# A nanobody against the quinol monooxygenase YgiN

The starting design is a nanobody (VHH) that sits across a helix, strands and neighbouring loops of its target, the quinol monooxygenase YgiN from Pseudomonadota. All structures and outcomes here are computed predictions, plausible but untested by experiment.

Target sequence: MSKIILEGYIVVPDDDLEAVSAELPTHIALTHEEEGCLLFQVTQKPGAPNVFNVYEEFVDQSAFELHQQRVRQSAWGAITTNVERHYTVREQD

Starting design: QLQLVESGGGLVQAGGSMRLSCAASRNFTSMRVGWHRQAPGKQRELVAKIYRDETYYADSVKGRFTISRDNTKNTVYLQMNSLKVEDTAVYYCAAFDYRKGERYWGQGTQVTVSS

Structure prediction before any mutation:
């Protein structure tokens, strides 16, 4: 199985920042409860409150797809529709 | 096979401290290791986990509990401070070998916090 690594950042619009920041702890908790989640870090960039650095590792492609499906139907998914996503996804053996 | 043995549980007064240990029968430094707990009548819940040098804590224990790893002893610890009656549970160590897709559980250790 090849591990999936997602790395980069997101930019949250001013109008959404309060709602996204409030939901983030729940999003992190739910993601860490996923059996296939190895690492999940979403942290606000110092000096840039609208930018959140992201680093994620999942055990395989199937685990990553299950994560994406849960997110799309979650509160996090609903409030992040206007977020700009600047990250890459790669496999690592 | 990997064997996990928890130790360090027992009875403690509220506000006190306790350290749990999870000793592995072989090297597990490449695995994700976590502490879970199950209170009477409740579902088992994740308390803390460590993978490489990255840690995660449930909100209910953040700031009070610390997970750490000693690779020279094949052991993961859970330091529990400022204990509350609500922390009373059986605590389980779990290790996940993502290369094999296998999860291993210890037998659990009872922690009882009295007021």
């Amino acid at each position: 199985m090849s591990k999936i690594i997602l790395e980069g950042y997101i930019v949250v619009p001013d109008d959404d920042l309060e709602a996204v920041s409030a939901e983030l702890p729940t999003h992190i908790a739910l993601t860490h409860e996923e059996e296939g989640c190895l690492l999940f870090q979403v942290t606000q960039k110092p000096g840039a409150p609208n930018v959140f650095n992201v680093y994620e590792e999942f055990v395989d492609q199937s685990a990553f797809e299950l994560h994406q499906q849960r997110v799309r139907q979650s509160a996090w998914g609903a409030i992040t529709t206007n977020v700009e996503r600047h990250y890459t996804v790669r496999e690592q053996d | 096979q990997l064997q996990l043995v928890e130790s360090g549980g027992g009875l403690v007064q509220a506000g006190g401290s306790m350290r749990l240990s999870c000793a592995a029968s072989r090297n597990f430094t490449s695995m994700r290791v976590g502490w879970h707990r199950q209170a009477p009548g409740k579902q088992r819940e994740l308390v803390a986990k460590i993978y490489r040098d990255e840690t995660y804590y449930a909100d209910s224990v953040k700031g009070r509990f610390t997970i750490s790893r000693d690779n020279t002893k094949n052991t993961v610890y859970l330091q529990m401070n400022s204990l509350k009656v609500e922390d009373t549970a059986v605590y389980y160590c779990a290790a996940f070998d993502y290369r094999k897709g296998e999860r291993y559980w210890g037998q659990g250790t009872q922690v009882t916090v009295s007021s």

Numbering runs sequentially along each chain and follows no antibody scheme. Residues belong to the binder unless marked as the target's.

CDR2 makes most of the contacts, reaching from the target's helix at His32 to its strand residues Leu39 and Glu57. Arg32 in CDR1 hydrogen-bonds to the target's backbone, while CDR3 lays two aromatic rings against target Val59. Each trial modifies the best design so far, called the reference, and is judged against it.

## Around target Leu38 and Val59

What does Tyr51Ile+Tyr98Asp do? Tyr51 in CDR2 rests on target Leu38 and Leu39, and Tyr98 in CDR3 on target Lys3, Leu38 and Val59. The pair is predicted to be harmful. The variant cannot be placed reliably on the target, so its contacts are unknown. Removing both rings and bringing a charge to a largely hydrophobic patch may be responsible.

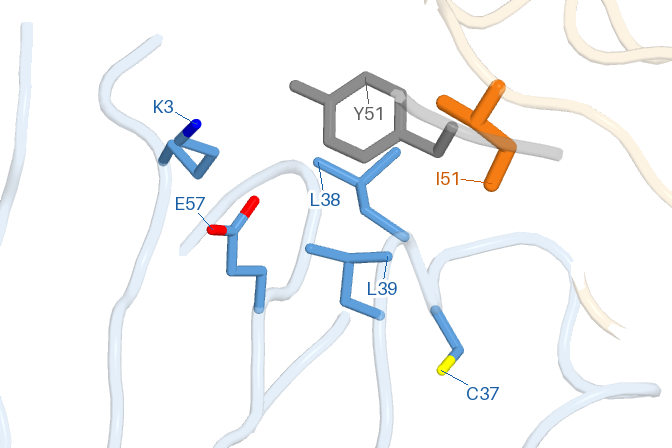
Tyr51Ile near target Leu38, Leu39 and Glu57, with the old side chain gray, the new one orange and target residues blue. Dashes in these pictures mark polar contacts in a single prediction; the text follows the consensus of the predictions, so the two can differ.

How does Glu54Asp+Tyr98Ala fare? It removes the same CDR3 ring and shortens Glu54 in CDR2, which lies against target Leu39 and hydrogen-bonds to target Gln41. This is expected to help, and the variant becomes the reference. Asp54 keeps target Leu39 but lacks the hydrogen bond in this model, and Ala98 keeps only target Leu38. These reduced contacts do not explain the gain.

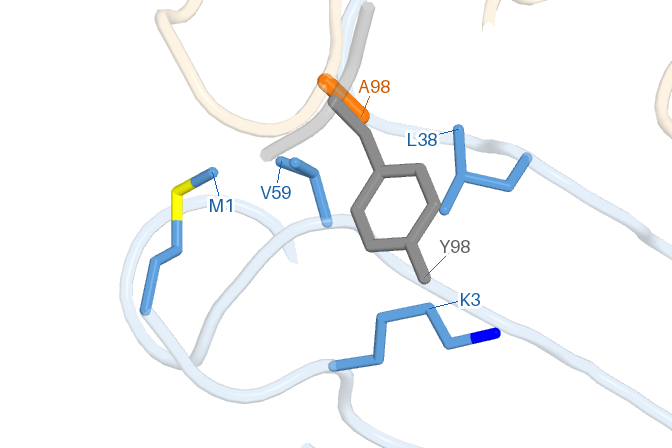
Tyr98Ala beside target Lys3, Leu38 and Val59.

What follows from Arg32Ala+Phe96Ile? Arg32 bonds to the backbone of target Glu35 and Cys37, and Phe96 in CDR3 now leans on target Glu35. The pair is predicted to boost binding, and both substitutions are carried forward. Ala32 and Ile96 graze target Leu38, Ile96 also brushes target Glu35, and Tyr56 gains contact with target Ala29. Smaller side chains may let the nanobody settle better against the helix.

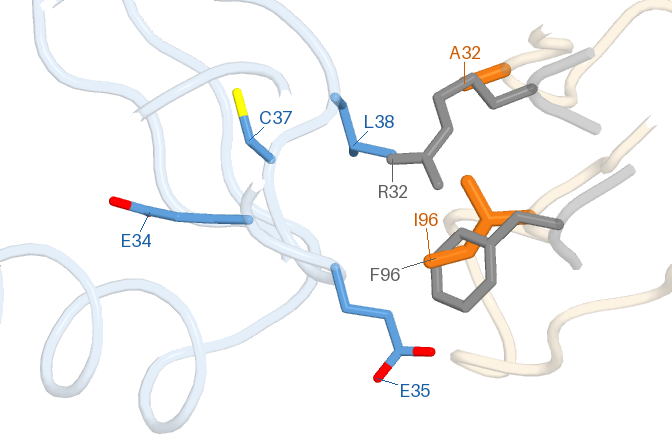
Arg32Ala+Phe96Ile with target Glu35, Cys37 and Leu38.

Does Gly101Ser+Glu102Arg matter? In CDR3, Gly101 only just reaches target Val59, and Glu102 has no steady partner. The change is predicted to be harmless but no improvement, so the reference stays. Ser101 skims target Met1, Val59 and Asp60, Arg102 remains free, and Tyr51 gains a hydrogen bond to target Glu57. Both new side chains probably engage too lightly to matter.

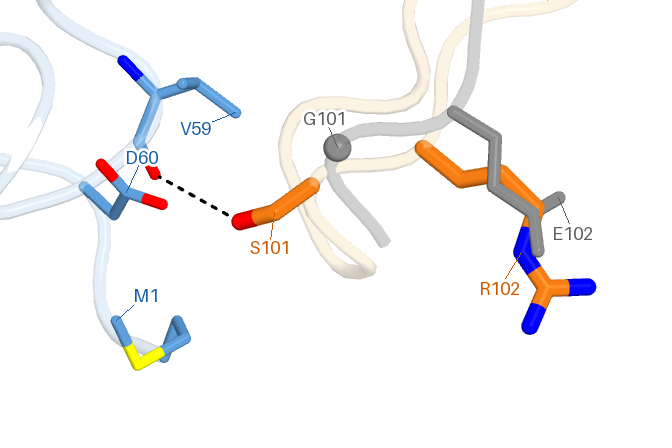
Gly101Ser+Glu102Arg near target Met1, Val59 and Asp60.

## CDR2 and the target helix

What happens with Tyr56Met+Lys100Leu? Tyr56 in CDR2 covers Ile28, Ala29 and His32 of the target helix, while Lys100 in CDR3 makes no lasting contact. The pair is expected to hurt badly, and no dependable pose emerges. Flexible methionine may be a poor stand-in for a flat ring, although its effect is not isolated.

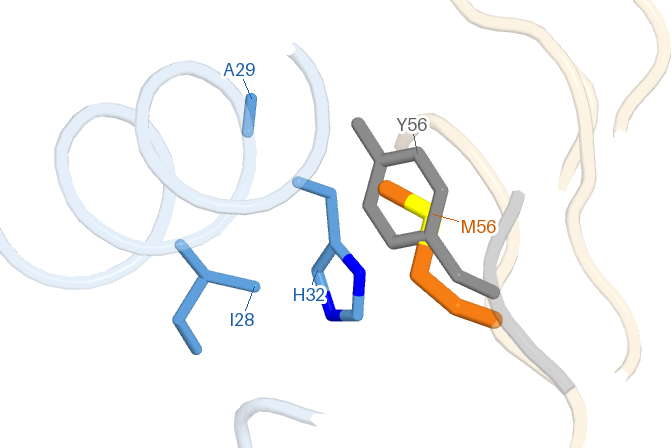
Tyr56Met with target Ile28, Ala29 and His32.

What about Asp54Met+Tyr56Leu? Along with the ring on the helix, this replaces Asp54, which in the current reference both touches target Leu39 and hydrogen-bonds to target Gln41. Binding is predicted to diminish sharply. The variant's placement is uncertain, but losing a polar bond and an aromatic surface together is a plausible cause.

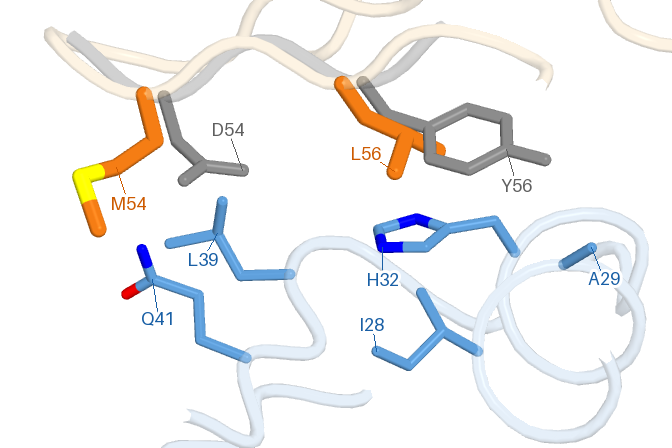
Asp54Met+Tyr56Leu with target Ile28, His32, Leu39 and Gln41.

How does Arg52Gly+Tyr56His compare? Arg52 in CDR2 forms a salt bridge with target Glu57, close to the like charge of target Lys3, and Tyr56 lies along the helix. The pair is predicted to be very harmful. Gly52 loses touch with the target, and His56 retains only target His32. Those losses seem to outweigh a new bond from Tyr51 to target Glu57 and closer packing of Ile96 against target Leu38.

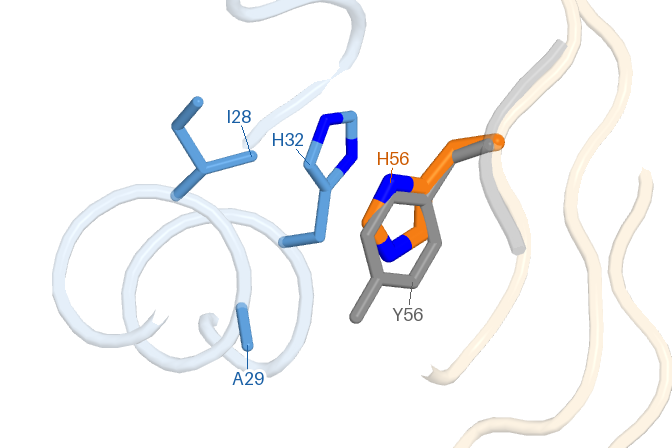
Tyr56His beside target Ile28, Ala29 and His32.

## The CDR3 edge

What is the effect of Ala98Tyr+Gly101Asn? Ala98 sits against target Leu38, and Gly101 brushes target Val59. The combination is expected to hurt greatly, and it yields no trustworthy pose. The enlarged loop may no longer fit, though the restored tyrosine cannot be blamed alone.

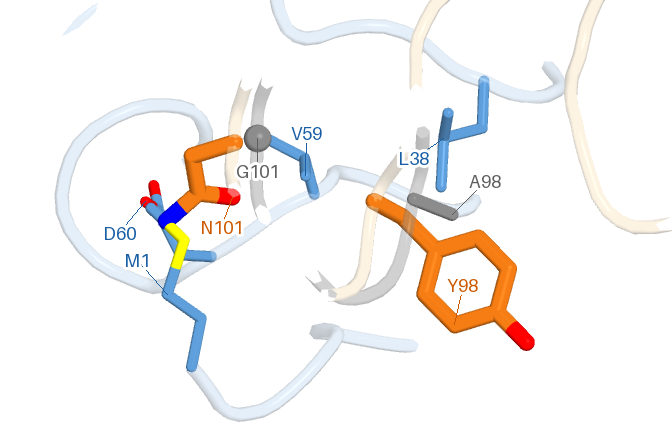
Ala98Tyr+Gly101Asn, laid onto the reference pose, near target Leu38, Val59 and Asp60.

Where does Lys100Met+Gly101Trp lead? Lys100 has no regular partner, and Gly101 has only its light touch on target Val59. The pair is predicted to diminish binding. Yet Trp101 spreads over target Met1, Gly36, Val59 and Ala63, and Met100 grazes target Met1. The added contacts do not explain the loss; perhaps the loop accommodates a small residue more easily at 101.

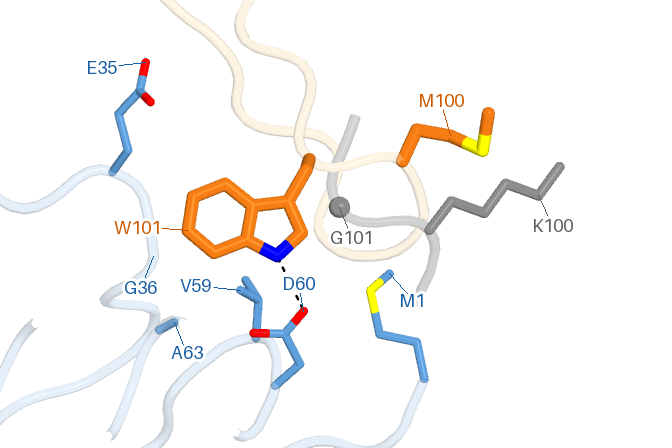
Lys100Met+Gly101Trp with target Met1, Gly36, Val59 and Ala63.

And Arg52Leu+Gly101Trp? This changes the same glycine together with the arginine that pairs with target Glu57. It is predicted to be strongly harmful. Trp101 lies against target Gly36, Val59, Asp60 and Ala63, while Leu52 finds no stable contact. Since the preceding trial shares the tryptophan, the larger drop suggests that the salt bridge matters.

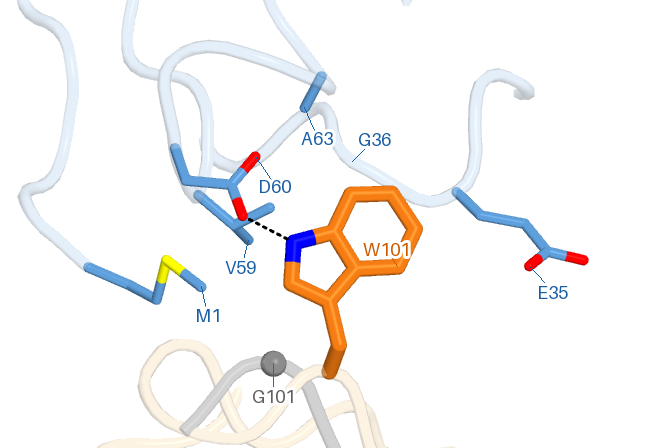
Gly101Trp with target Gly36, Val59, Asp60 and Ala63.

## Polar side chains in CDR2 and CDR3

What comes of Asp54Gln+Arg103Lys? Asp54 meets target Leu39 and Gln41, and Arg103 in CDR3 rests on target Glu35 and bonds to its backbone. The pair is expected to hurt. Gln54 preserves both contacts, but Lys103 keeps only the packing, and Tyr56 slips off target Ala29. Lysine may lack the reach and hydrogen-bonding geometry of arginine, and the longer side chain at 54 may also contribute.

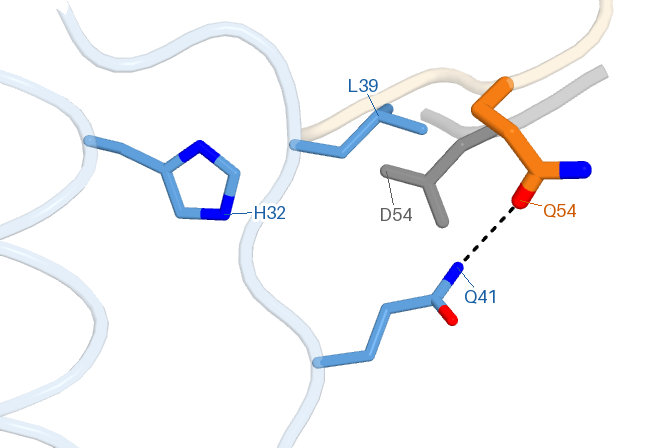
Asp54Gln near target His32, Leu39 and Gln41.

How does the interface take Lys49Thr+Tyr56His? Lys49 in CDR2 bonds to the backbone of target His32 and Cys37. It also packs against and hydrogen-bonds to that histidine's side chain, which Tyr56 touches too. Binding is predicted to diminish severely, and no reliable placement is found. Threonine is probably too short for this network, and the smaller ring at 56 may add to the loss.

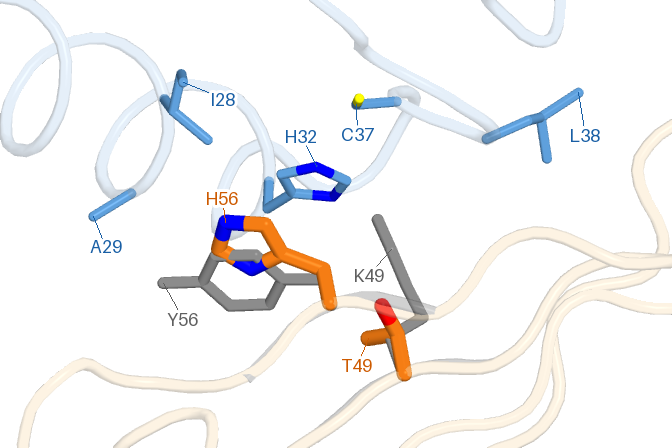
Lys49Thr+Tyr56His, laid onto the reference pose, with target Ile28, His32 and Cys37.

What does Asp97Ser+Lys100Glu change? In CDR3, Asp97 skims target Val59, and Lys100 holds no steady contact. The pair is predicted to be helpful and gives the new reference. Ser97 and Glu100 engage no more than their predecessors. Elsewhere, Ala32 settles onto target Leu38, Tyr51 bonds to target Glu57, and Ala98 trades target Leu38 for target Lys3. The benefit is probably indirect, through loop shape or charge.

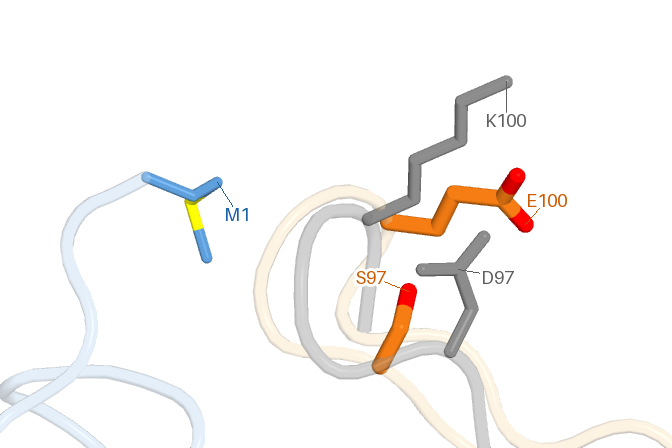
Asp97Ser+Lys100Glu with target Met1.

## Side-chain size along the helix and strands

What results from Tyr56Trp+Ala98Ile? Tyr56 covers target Ile28, Ala29 and His32, and Ala98 now meets target Lys3 and Val59. The pair is expected to hurt considerably. Trp56 reaches the same helix residues, while Ile98 moves to target Leu38. The contacts offer little explanation, though extra bulk at either site could disturb the fit.

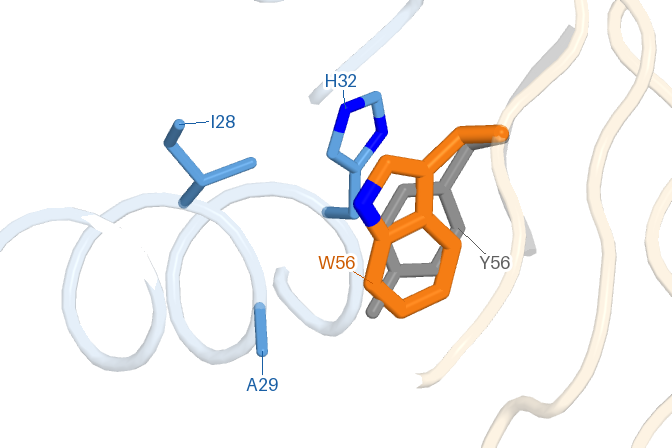
Tyr56Trp against target Ile28, Ala29 and His32.

Does Ser30Pro+Ile96Leu make a difference? Ser30 in CDR1 has no consistent contact, and Ile96 now rests on target Val59. The change is predicted to be neutral and is not kept. Pro30 stays clear, while Leu96 touches target Gly36, Leu38 and Val59. Either aliphatic side chain appears to suit this patch.

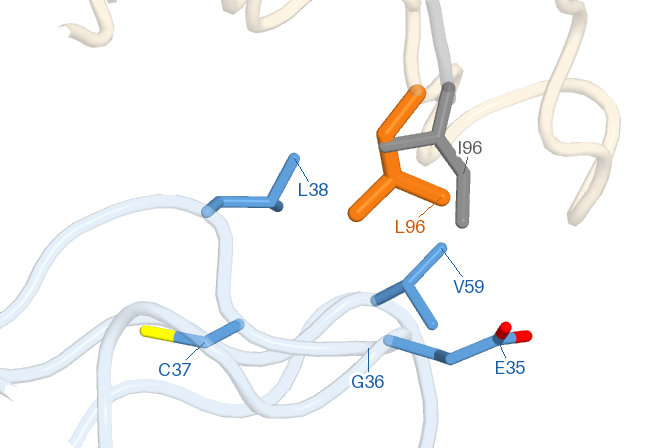
Ile96Leu with target Gly36, Leu38 and Val59.

How does Asp54Glu+Gly101Asn turn out? Asp54 contacts target Leu39 and Gln41, while Gly101 no longer touches the target steadily. The pair is predicted to be harmful. Glu54 keeps the same interactions and Asn101 gains target Met1, so contacts do not account for the result. It is consistent with a preference for short side chains at these positions.

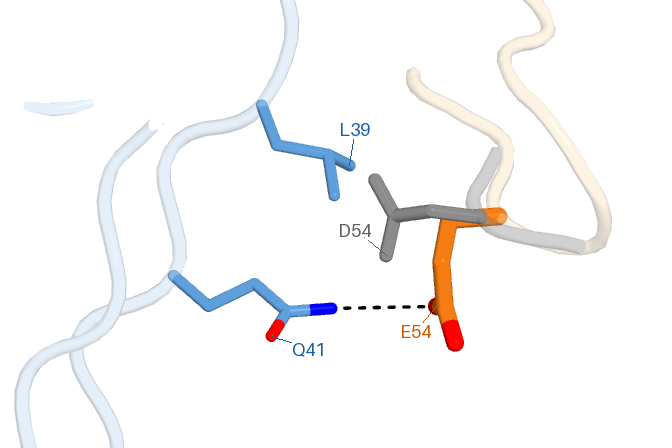
Asp54Glu beside target Leu39 and Gln41.

What happens with Arg52Trp+Ala98Arg? Arg52 pairs with target Glu57, and Ala98 lies against target Lys3 and Val59. The substitutions are expected to hurt. Trp52 makes no lasting contact. Arg98 keeps alanine's partners and bonds to the backbone of target Gln92, and Ile96 gains target Leu38. The lost salt bridge, and Arg98's positive charge beside target Lys3, may outweigh these additions.

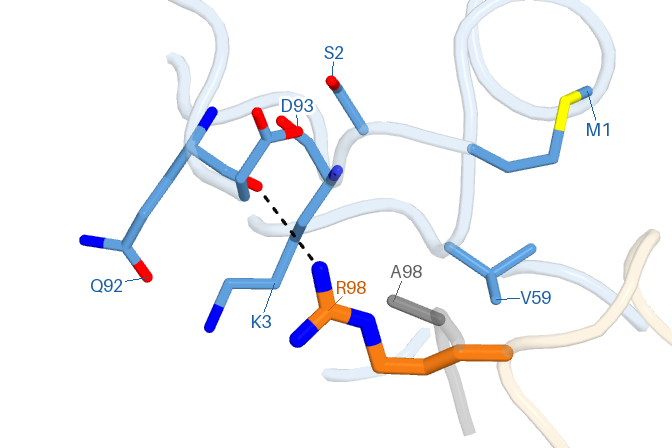
Ala98Arg near target Lys3, Val59 and Gln92.

## What this surface wants

The best design comes from the Asp97Ser+Lys100Glu trial and is predicted to bind far better than the start. In all, it carries Arg32Ala+Glu54Asp+Phe96Ile+Asp97Ser+Tyr98Ala+Lys100Glu.

Final design: QLQLVESGGGLVQAGGSMRLSCAASRNFTSMAVGWHRQAPGKQRELVAKIYRDDTYYADSVKGRFTISRDNTKNTVYLQMNSLKVEDTAVYYCAAISAREGERYWGQGTQVTVSS

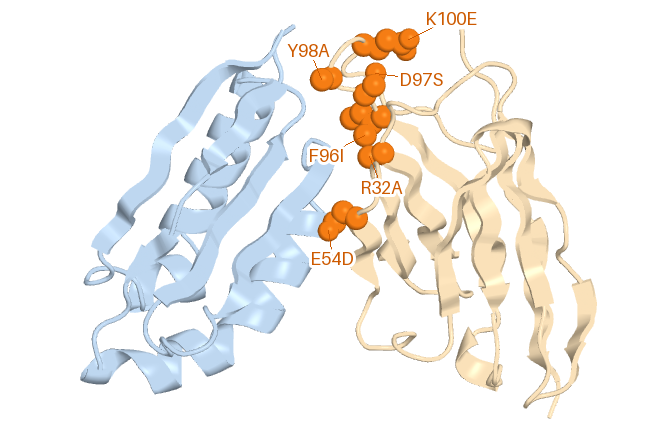
The final complex, with the target pale blue, the binder pale orange and side chains that differ from the start as orange spheres.

Because substitutions come in pairs, preferences at single positions are inferences. The predictions favor an interface carried by CDR2. Lys49 and Tyr56 hold the target helix, joined by framework Leu46 at target His32. Tyr51 covers target Leu38 and Leu39 and bonds to target Lys3 and Glu57. Positive Arg52 pairs with target Glu57, and short, polar Asp54 bonds to target Gln41.

Around that core, the predictions favor alanine at 32 and 98, isoleucine or leucine at 96, Ser97 together with Glu100, a small residue at 101, and Arg103 on the backbone of target Glu35. They disfavor replacing either contacting tyrosine, removing the charge at 49 or 52, lengthening residue 54, or adding bulk at 98 or 101, even when the larger side chain touches more of the target.